User: The target is ribonuclease P protein component 2: MDKPRTLPPTLREKHRYIVFEIISEEPIEYEEFSKSVWLACLSFLGELKTSESEIKIIKNLFNPRTQQGVIRCRNDATEHVRAALSFITKIGEKNVIIKVLGITGTISSAKRKYLGFTDLSNFERLGEEE

The starting nanobody, numbered sequentially like the target, is: QVQLQESGGGLVQAGGSLRLSCAASGRISNIRYMGWYRQAPGKERELVATITSTGYTNYADSVRGRFTIARDNAKNTVYLQMNSLNPEDTAVYYCNALARYYGGPGYRDYWGQGTQVTVSS

Structure prediction before any mutation:
């Protein structure tokens, strides 16, 4: 490593937000999903890399009805976390597929683009469509 | 984008049965699941039952064993068979569909206008 620190702090430690949907015959509970994600990351990446990835399965963005939610991680860990998610094919006795809907730089973008939240114009668009 | 029409409500004596129907129309390919909620006077709307497109069902504890939800995917219709009704089941029953918003990956709730179910003692 011969490159010194040259980036501003705000560019060095950015997070990314992986937006997912759980495809399964039975709905998966947050705690079951969270445990499976952690086990998959530990198995695929090892303890050190998992710790460095700053992974958080954001509980208040998990919707048990839609089976969608958000996993935060470091920007340099997104591909590794996506790979770990792809190895999850069972949670408990339930067959699952974890579909990555997209990756965003902010929670606001994740909500707006993928989770069905709307901005200030939501009411106007519903009125025009409905 | 999704329109829901309920039918089958009415007045029934305690211990009786009713079958509710809800037909979905419009952009029905966007529907992930359908279900029934109910709202009694002075209470908040509460879940009764849901069914996914793959047939997985979920029931509120207060109706489990007495109510059965079924879905006819070809007709985009959900049914709620309500048995062993008691006066506490009296409410306006609303059909619900969870469907994609503007064709994107996000979901929104769509609601019917509701149908009254009244269970007399």
């Amino acid at each position: 490593m011969d490159k010194p620190r040259t980036l501003p702090p705000t560019l060095r430690e950015k997070h990314r937000y992986i937006v997912f949907e759980i495809i399964s015959e039975e709905p998966i509970e947050y705690e079951e999903f969270s445990k499976s994600v952690w086990l998959a990351c530990l198995s695929f990446l090892g303890e050190l890399k998992t710790s460095e990835s700053e992974i958080k399965i954001i509980k208040n963005l998990f919707n048990p009805r839609t089976q969608q939610g958000v996993i935060r991680c470091r920007n340099d860990a997104t591909e590794h976390v996506r790979a770990a998610l792809s190895f999850i094919t069972k949670i408990g006795e339930k067959n699952v597929i974890i579909k990555v809907l997209g990756i965003t730089g902010t929670i606001s973008s994740a909500k707006r683009k993928y989770l069905g939240f709307t901005d200030l114009s939501n009411f106007e668009r519903l009125g025009e469509e409905e | 984008q999704v329109q829901l029409q309920e039918s089958g409500g009415g007045l029934v004596q305690a211990g009786g049965s009713l079958r509710l129907s809800c037909a979905a129309s419009g952009r029905i390919s966007n529907i992930r699941y359908m279900g029934w909620y109910r709202q009694a006077p002075g209470k908040e709307r509460e879940l009764v039952a849901t069914i996914t497109s793959t047939g997985y069902t979920n029931y509120a504890d207060s109706v489990r064993g007495r109510f059965t939800i079924a879905r006819d995917n070809a007709k985009n219709t959900v049914y709620l068979q309500m048995n062993s009704l008691n006066p506490e089941d009296t409410a306006v029953y609303y059909c619900n569909a969870l469907a994609r918003y503007y064709g994107g990956p996000g979901y929104r709730d769509y609601w019917g206008q509701g149908t009254q179910v009244t269970v007399s003692s």

What is the site like?

Advisor: All structures and binding effects here come from computed models, not measurements. The target offers an acidic stretch from Glu21 to Pro27, a polar segment from Arg65 to Gln68, and a surface including Leu101 and Lys113 to Leu120.

User: Describe how the T54S variant binds compared with the start.

Advisor: Its predicted binding is about the same, so the start remains the running best. In CDR2, Thr54 grazes target Glu25; serine hydrogen-bonds to that residue's backbone, with no apparent benefit.

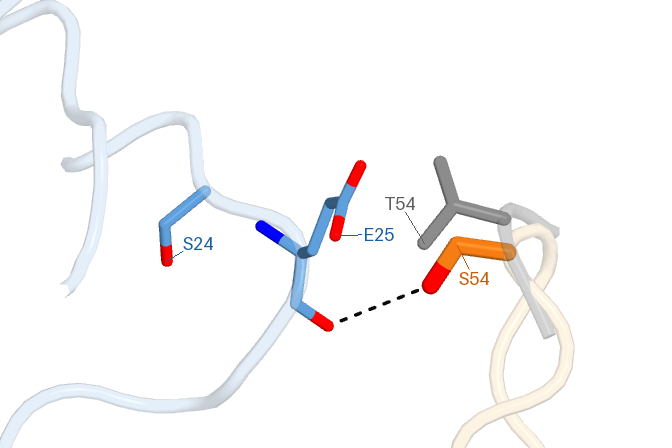
T54S is shown with the old side chain gray, the new one orange, and target Ser24 and Glu25 blue. Dashes in these pictures mark polar contacts in a single prediction; only those that persist from model to model count as bonds in the text.

User: Which binds more tightly, P105E or the running best?

Advisor: Neither; they look equivalent in the predictions, so proline stays. In CDR3, glutamate loses proline's contact with target Tyr114 and sits near the similarly charged Glu21. It keeps the packing against target Leu101 and a backbone hydrogen bond to Gln68, which may matter more.

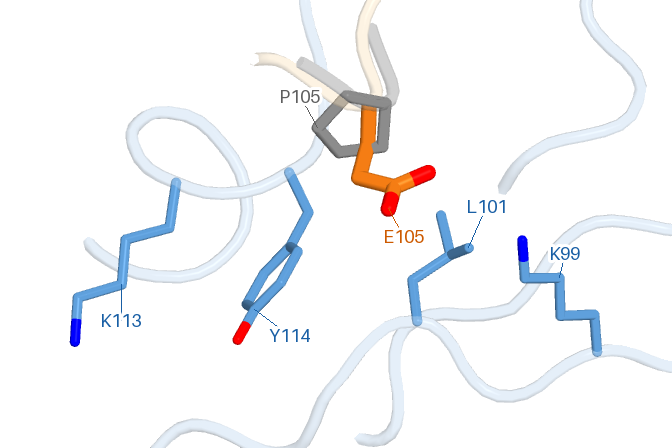
P105E is shown with target Leu101, Lys113 and Tyr114.

User: After R108W+D109T, how well does the nanobody bind?

Advisor: Less well, by prediction, so both are dropped. In CDR3, Arg108 only brushes target Gly116 and Phe117, while Asp109 forms a salt bridge with target Arg65. Threonine cannot supply that charge, but the variant has no reliable pose and neither mutation is isolated.

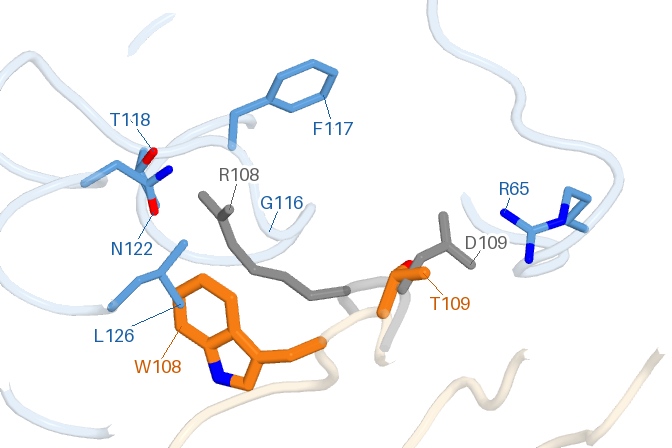
R108W+D109T is overlaid on the earlier pose beside target Arg65, Gly116 and Phe117.

User: If we make R32N+R100Y, do we lose affinity?

Advisor: Yes, predicted affinity falls, so the start stands. Arg32 in CDR1 forms a salt bridge with target Glu21, which Arg100 in CDR3 lightly touches. Removing two positive charges near that acid may be the cost, though the new contacts are uncertain.

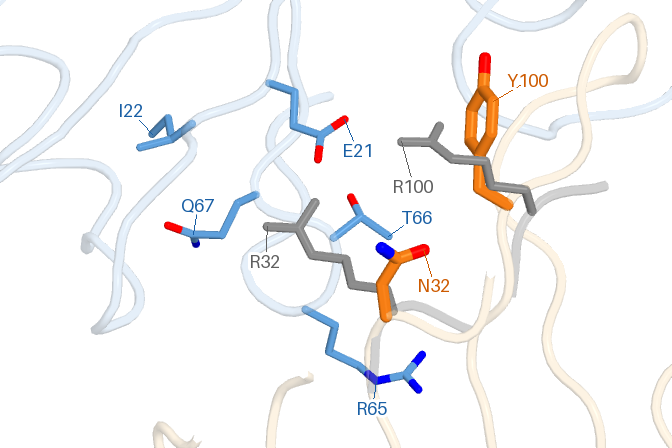
R32N+R100Y is overlaid on the earlier pose beside target Glu21, Thr66 and Gln67.

User: Evaluate Y56N+R108Q: better binder, worse binder, or equivalent?

Advisor: A worse binder in the models, and it is set aside. Tyr56 in CDR2 rests against target Glu26 and Pro27, which the smaller asparagine may cover poorly. The variant cannot be placed confidently, and losing the binder's Arg108 could also contribute.

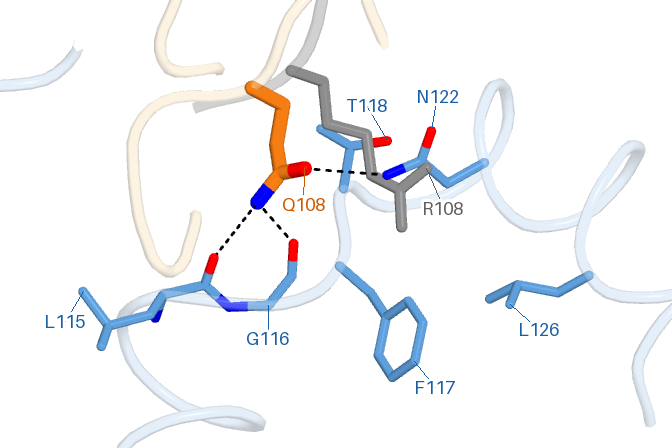
R108Q is shown with target Gly116, Phe117 and Thr118.

User: Does T52W improve recognition of the target?

Advisor: Yes, predicted recognition improves greatly, making this the running best. Thr52 in CDR2 has no steady contact, whereas tryptophan lies against target Glu25, Glu26, Pro27 and Gln67. Its broad ring probably spans the two segments, using the proline and the carbon portions of the polar side chains. The binder's Thr54 also gains packing and a hydrogen bond with target Glu25, while its Arg32 stops packing against target Thr66.

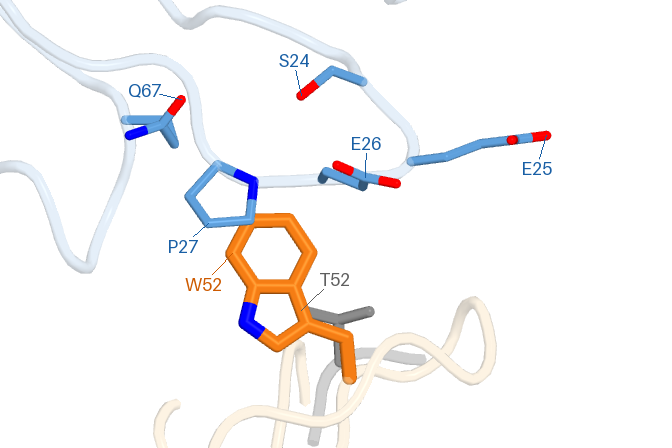
T52W is shown with target Glu25, Glu26, Pro27 and Gln67.

User: How does P105Y bind compared with this running best?

Advisor: About equally, by prediction, so proline stays. Tyrosine keeps the backbone hydrogen bond to target Gln68 and the packing against Leu101 and Tyr114. The pose shifts and binder Arg108 loses its packing against target Phe117, apparently at little net cost.

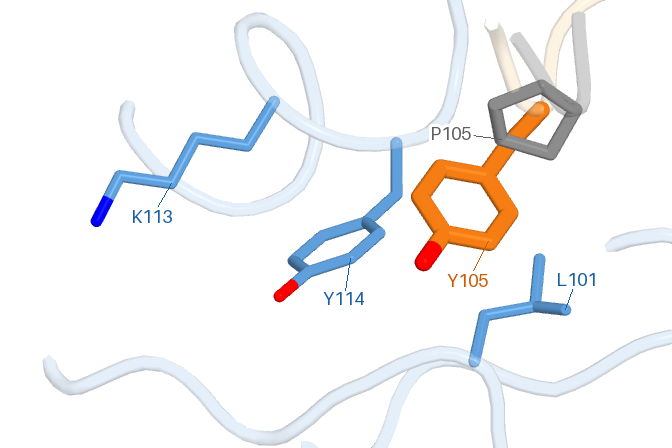
P105Y is shown with target Leu101, Lys113 and Tyr114, the old binder overlaid on the new pose.

User: Which binds more tightly, W52S or the running best?

Advisor: The running best, by a wide predicted margin, so tryptophan stays. The variant has no dependable pose; serine is presumably too short to replace the ring's contacts with target Glu25, Glu26, Pro27 and Gln67.

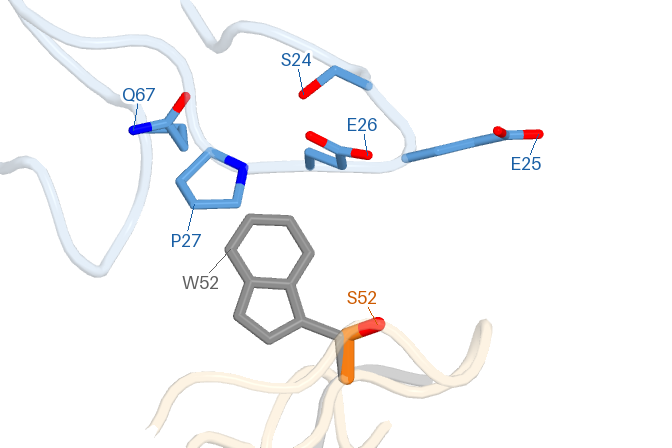
W52S is overlaid on the earlier pose beside target Glu25, Glu26, Pro27 and Gln67.

User: After Y101L, how well does it bind?

Advisor: It is expected to bind far less well, so the mutation is dropped. Tyr101 in CDR3 has no consistent target contact, and the leucine variant's placement is uncertain. The contacts do not explain this step, though tyrosine might support the loop's shape.

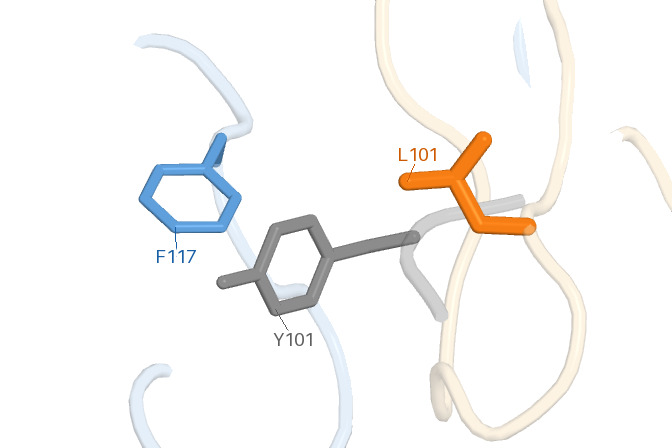
Y101L is overlaid on the earlier pose beside target Phe117.

User: If we make Y107V+D109E, do we lose affinity?

Advisor: Yes, predicted affinity falls sharply, and neither is kept. In CDR3, Tyr107 hydrogen-bonds to target Glu21 and lies against it, Thr66 and Gln68, while binder Asp109 pairs with target Arg65. Valine lacks the ring and hydroxyl; glutamate keeps the charge but lengthens its reach. Either could be responsible, and the new contacts are unresolved.

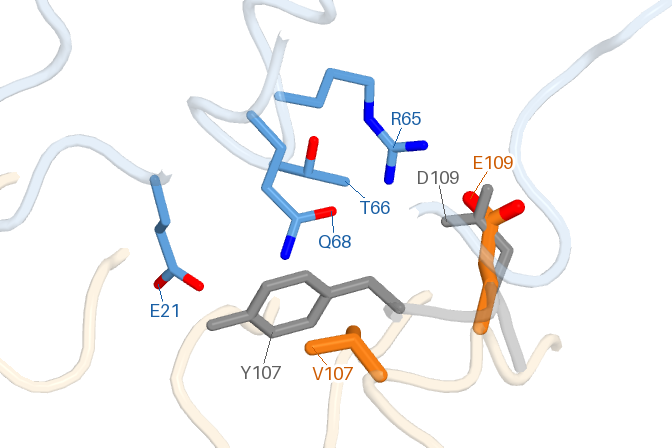
Y107V+D109E is overlaid on the earlier pose beside target Glu21, Arg65, Thr66 and Gln68.

User: Evaluate G106P: better, worse, or equivalent?

Advisor: Worse, as modelled, so glycine stays. Gly106 in CDR3 skims target Tyr114, Leu115 and Gly116. Proline settles against Gly116, but binder Pro105 loses its backbone hydrogen bond to target Gln68, and binder Arg108 its packing against target Phe117. Proline's restricted backbone may distort the loop.

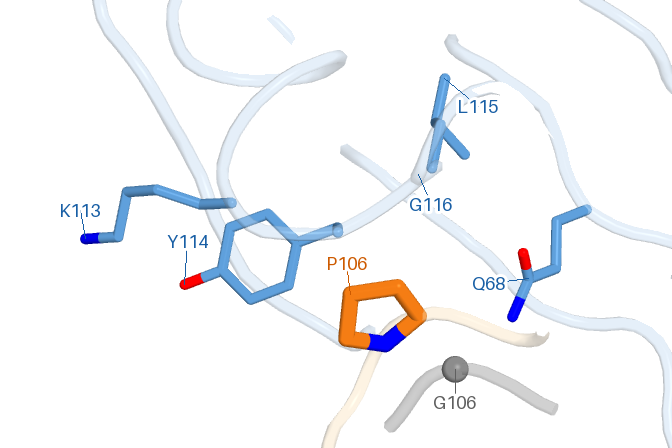
G106P is shown with target Gln68, Tyr114, Leu115 and Gly116.

User: Does R32N alone improve recognition?

Advisor: No, predicted recognition worsens greatly, and it is discarded. In the running best, Arg32 forms a salt bridge with target Glu21, hydrogen-bonds to the Ile22 backbone and leans on Gln67. Short, neutral asparagine probably cannot replace these contacts, and no convincing pose emerges.

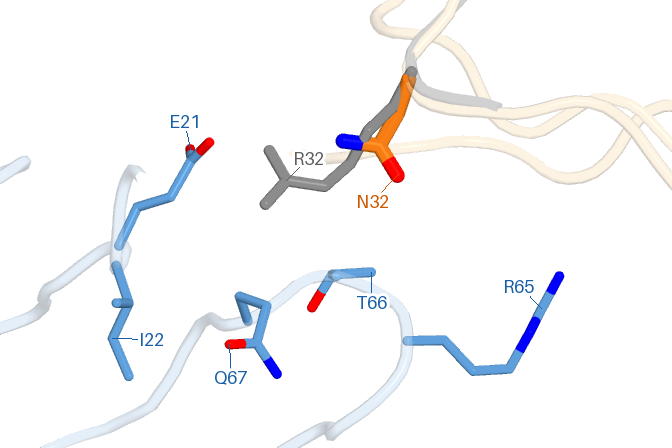
R32N is overlaid on the earlier pose beside target Glu21, Ile22 and Gln67.

User: Describe how L98W binds compared with the running best.

Advisor: It is predicted to bind far more weakly, so leucine stays. Leu98 in CDR3 fits against target Arg65 and Thr66. Tryptophan may be too bulky there, although there is no trustworthy pose to confirm crowding.

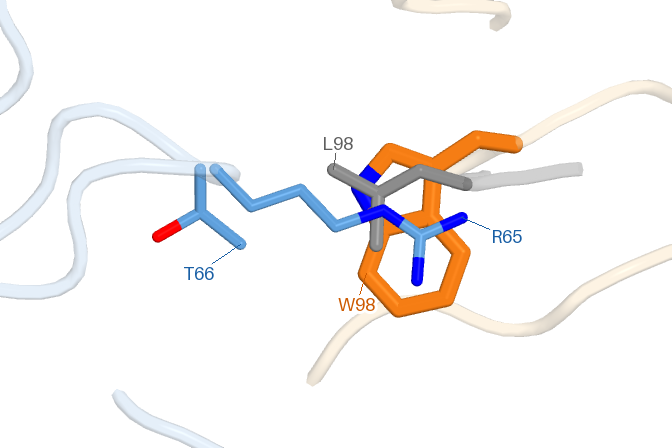
L98W is shown with target Arg65 and Thr66.

User: Which binds more tightly, R32K+Y33Q or the running best?

Advisor: The variant, by a large predicted margin, and it becomes the running best. In CDR1, Lys32 rests against target Thr66, giving up arginine's contacts with Glu21, Ile22 and Gln67. Binder Gln33 only grazes target Arg65, where tyrosine both packs and hydrogen-bonds. These thinner contacts do not explain the gain, and neither mutation can be credited alone.

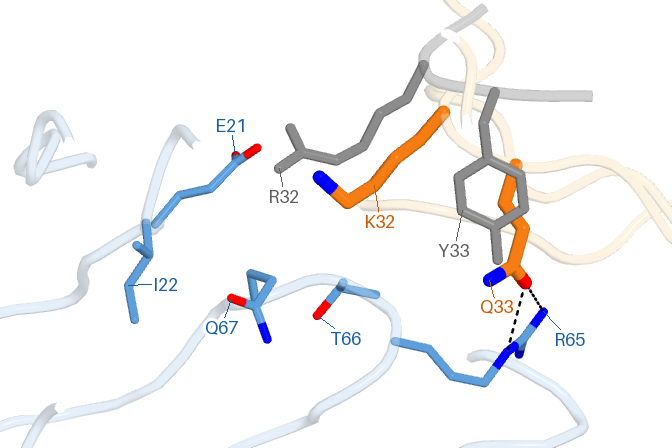
R32K+Y33Q is shown with target Glu21, Arg65, Thr66 and Gln67.

User: After W52T, how well does this design bind?

Advisor: Far less well, by prediction, so tryptophan stays. Threonine merely brushes target Glu25, giving up the ring's packing there and on Glu26, Pro27 and Gln67. Binder Pro105 also loses its hydrogen bond to target Gln68 and its packing against Tyr114. Binder Lys32 gains a salt bridge with target Glu21 and a hydrogen bond to the Thr66 backbone, apparently too little to compensate.

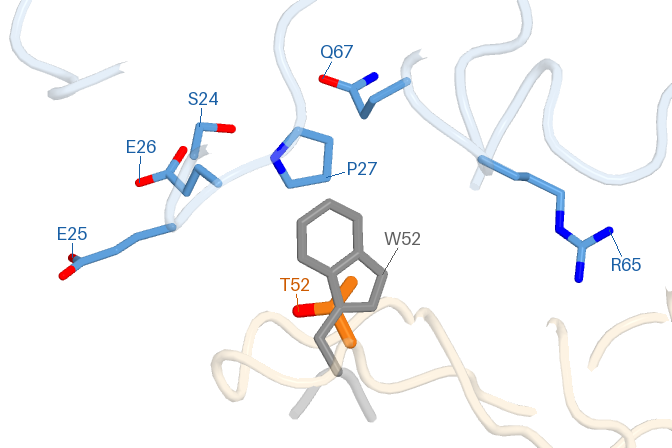
W52T is shown with target Glu25, Glu26, Pro27 and Gln67.

User: Which design is best overall?

Advisor: T52W+R32K+Y33Q, which has a confidently modelled interface and is predicted to bind far better than the start: QVQLQESGGGLVQAGGSLRLSCAASGRISNIKQMGWYRQAPGKERELVATIWSTGYTNYADSVRGRFTIARDNAKNTVYLQMNSLNPEDTAVYYCNALARYYGGPGYRDYWGQGTQVTVSS

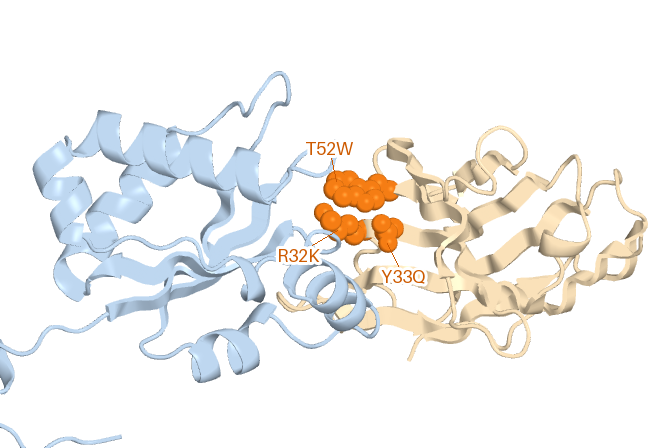
The final complex shows the target in pale blue and the binder in pale orange, with the side chains changed by T52W+R32K+Y33Q as orange spheres.

User: What does this target want from a binder?

Advisor: The predictions most clearly favor a large aromatic side chain, tryptophan, at binder position 52, covering target Glu25 to Pro27 and Gln67, with the binder's Thr54 and Tyr56 alongside.

In the favored design, target Arg65 meets three CDR3 residues: Asn96 for a hydrogen bond, Leu98 for moderate-sized hydrophobic packing, and Asp109 for a salt bridge. Target Glu21 pairs with the binder's positive Arg100 and hydrogen-bonds to its Tyr107. Framework Tyr37 and Trp111 rest on target Leu120. Several of these roles are not tested individually.

The predictions also favor binder Lys32 with Gln33, tyrosine at 101 and glycine at 106. Position 105 tolerates proline, glutamate or tyrosine, each keeping the backbone bond to target Gln68. They disfavor small residues at binder position 52, asparagine at 32, tryptophan at 98, leucine at 101 and proline at 106, along with the pairs R108W+D109T, Y56N+R108Q and Y107V+D109E.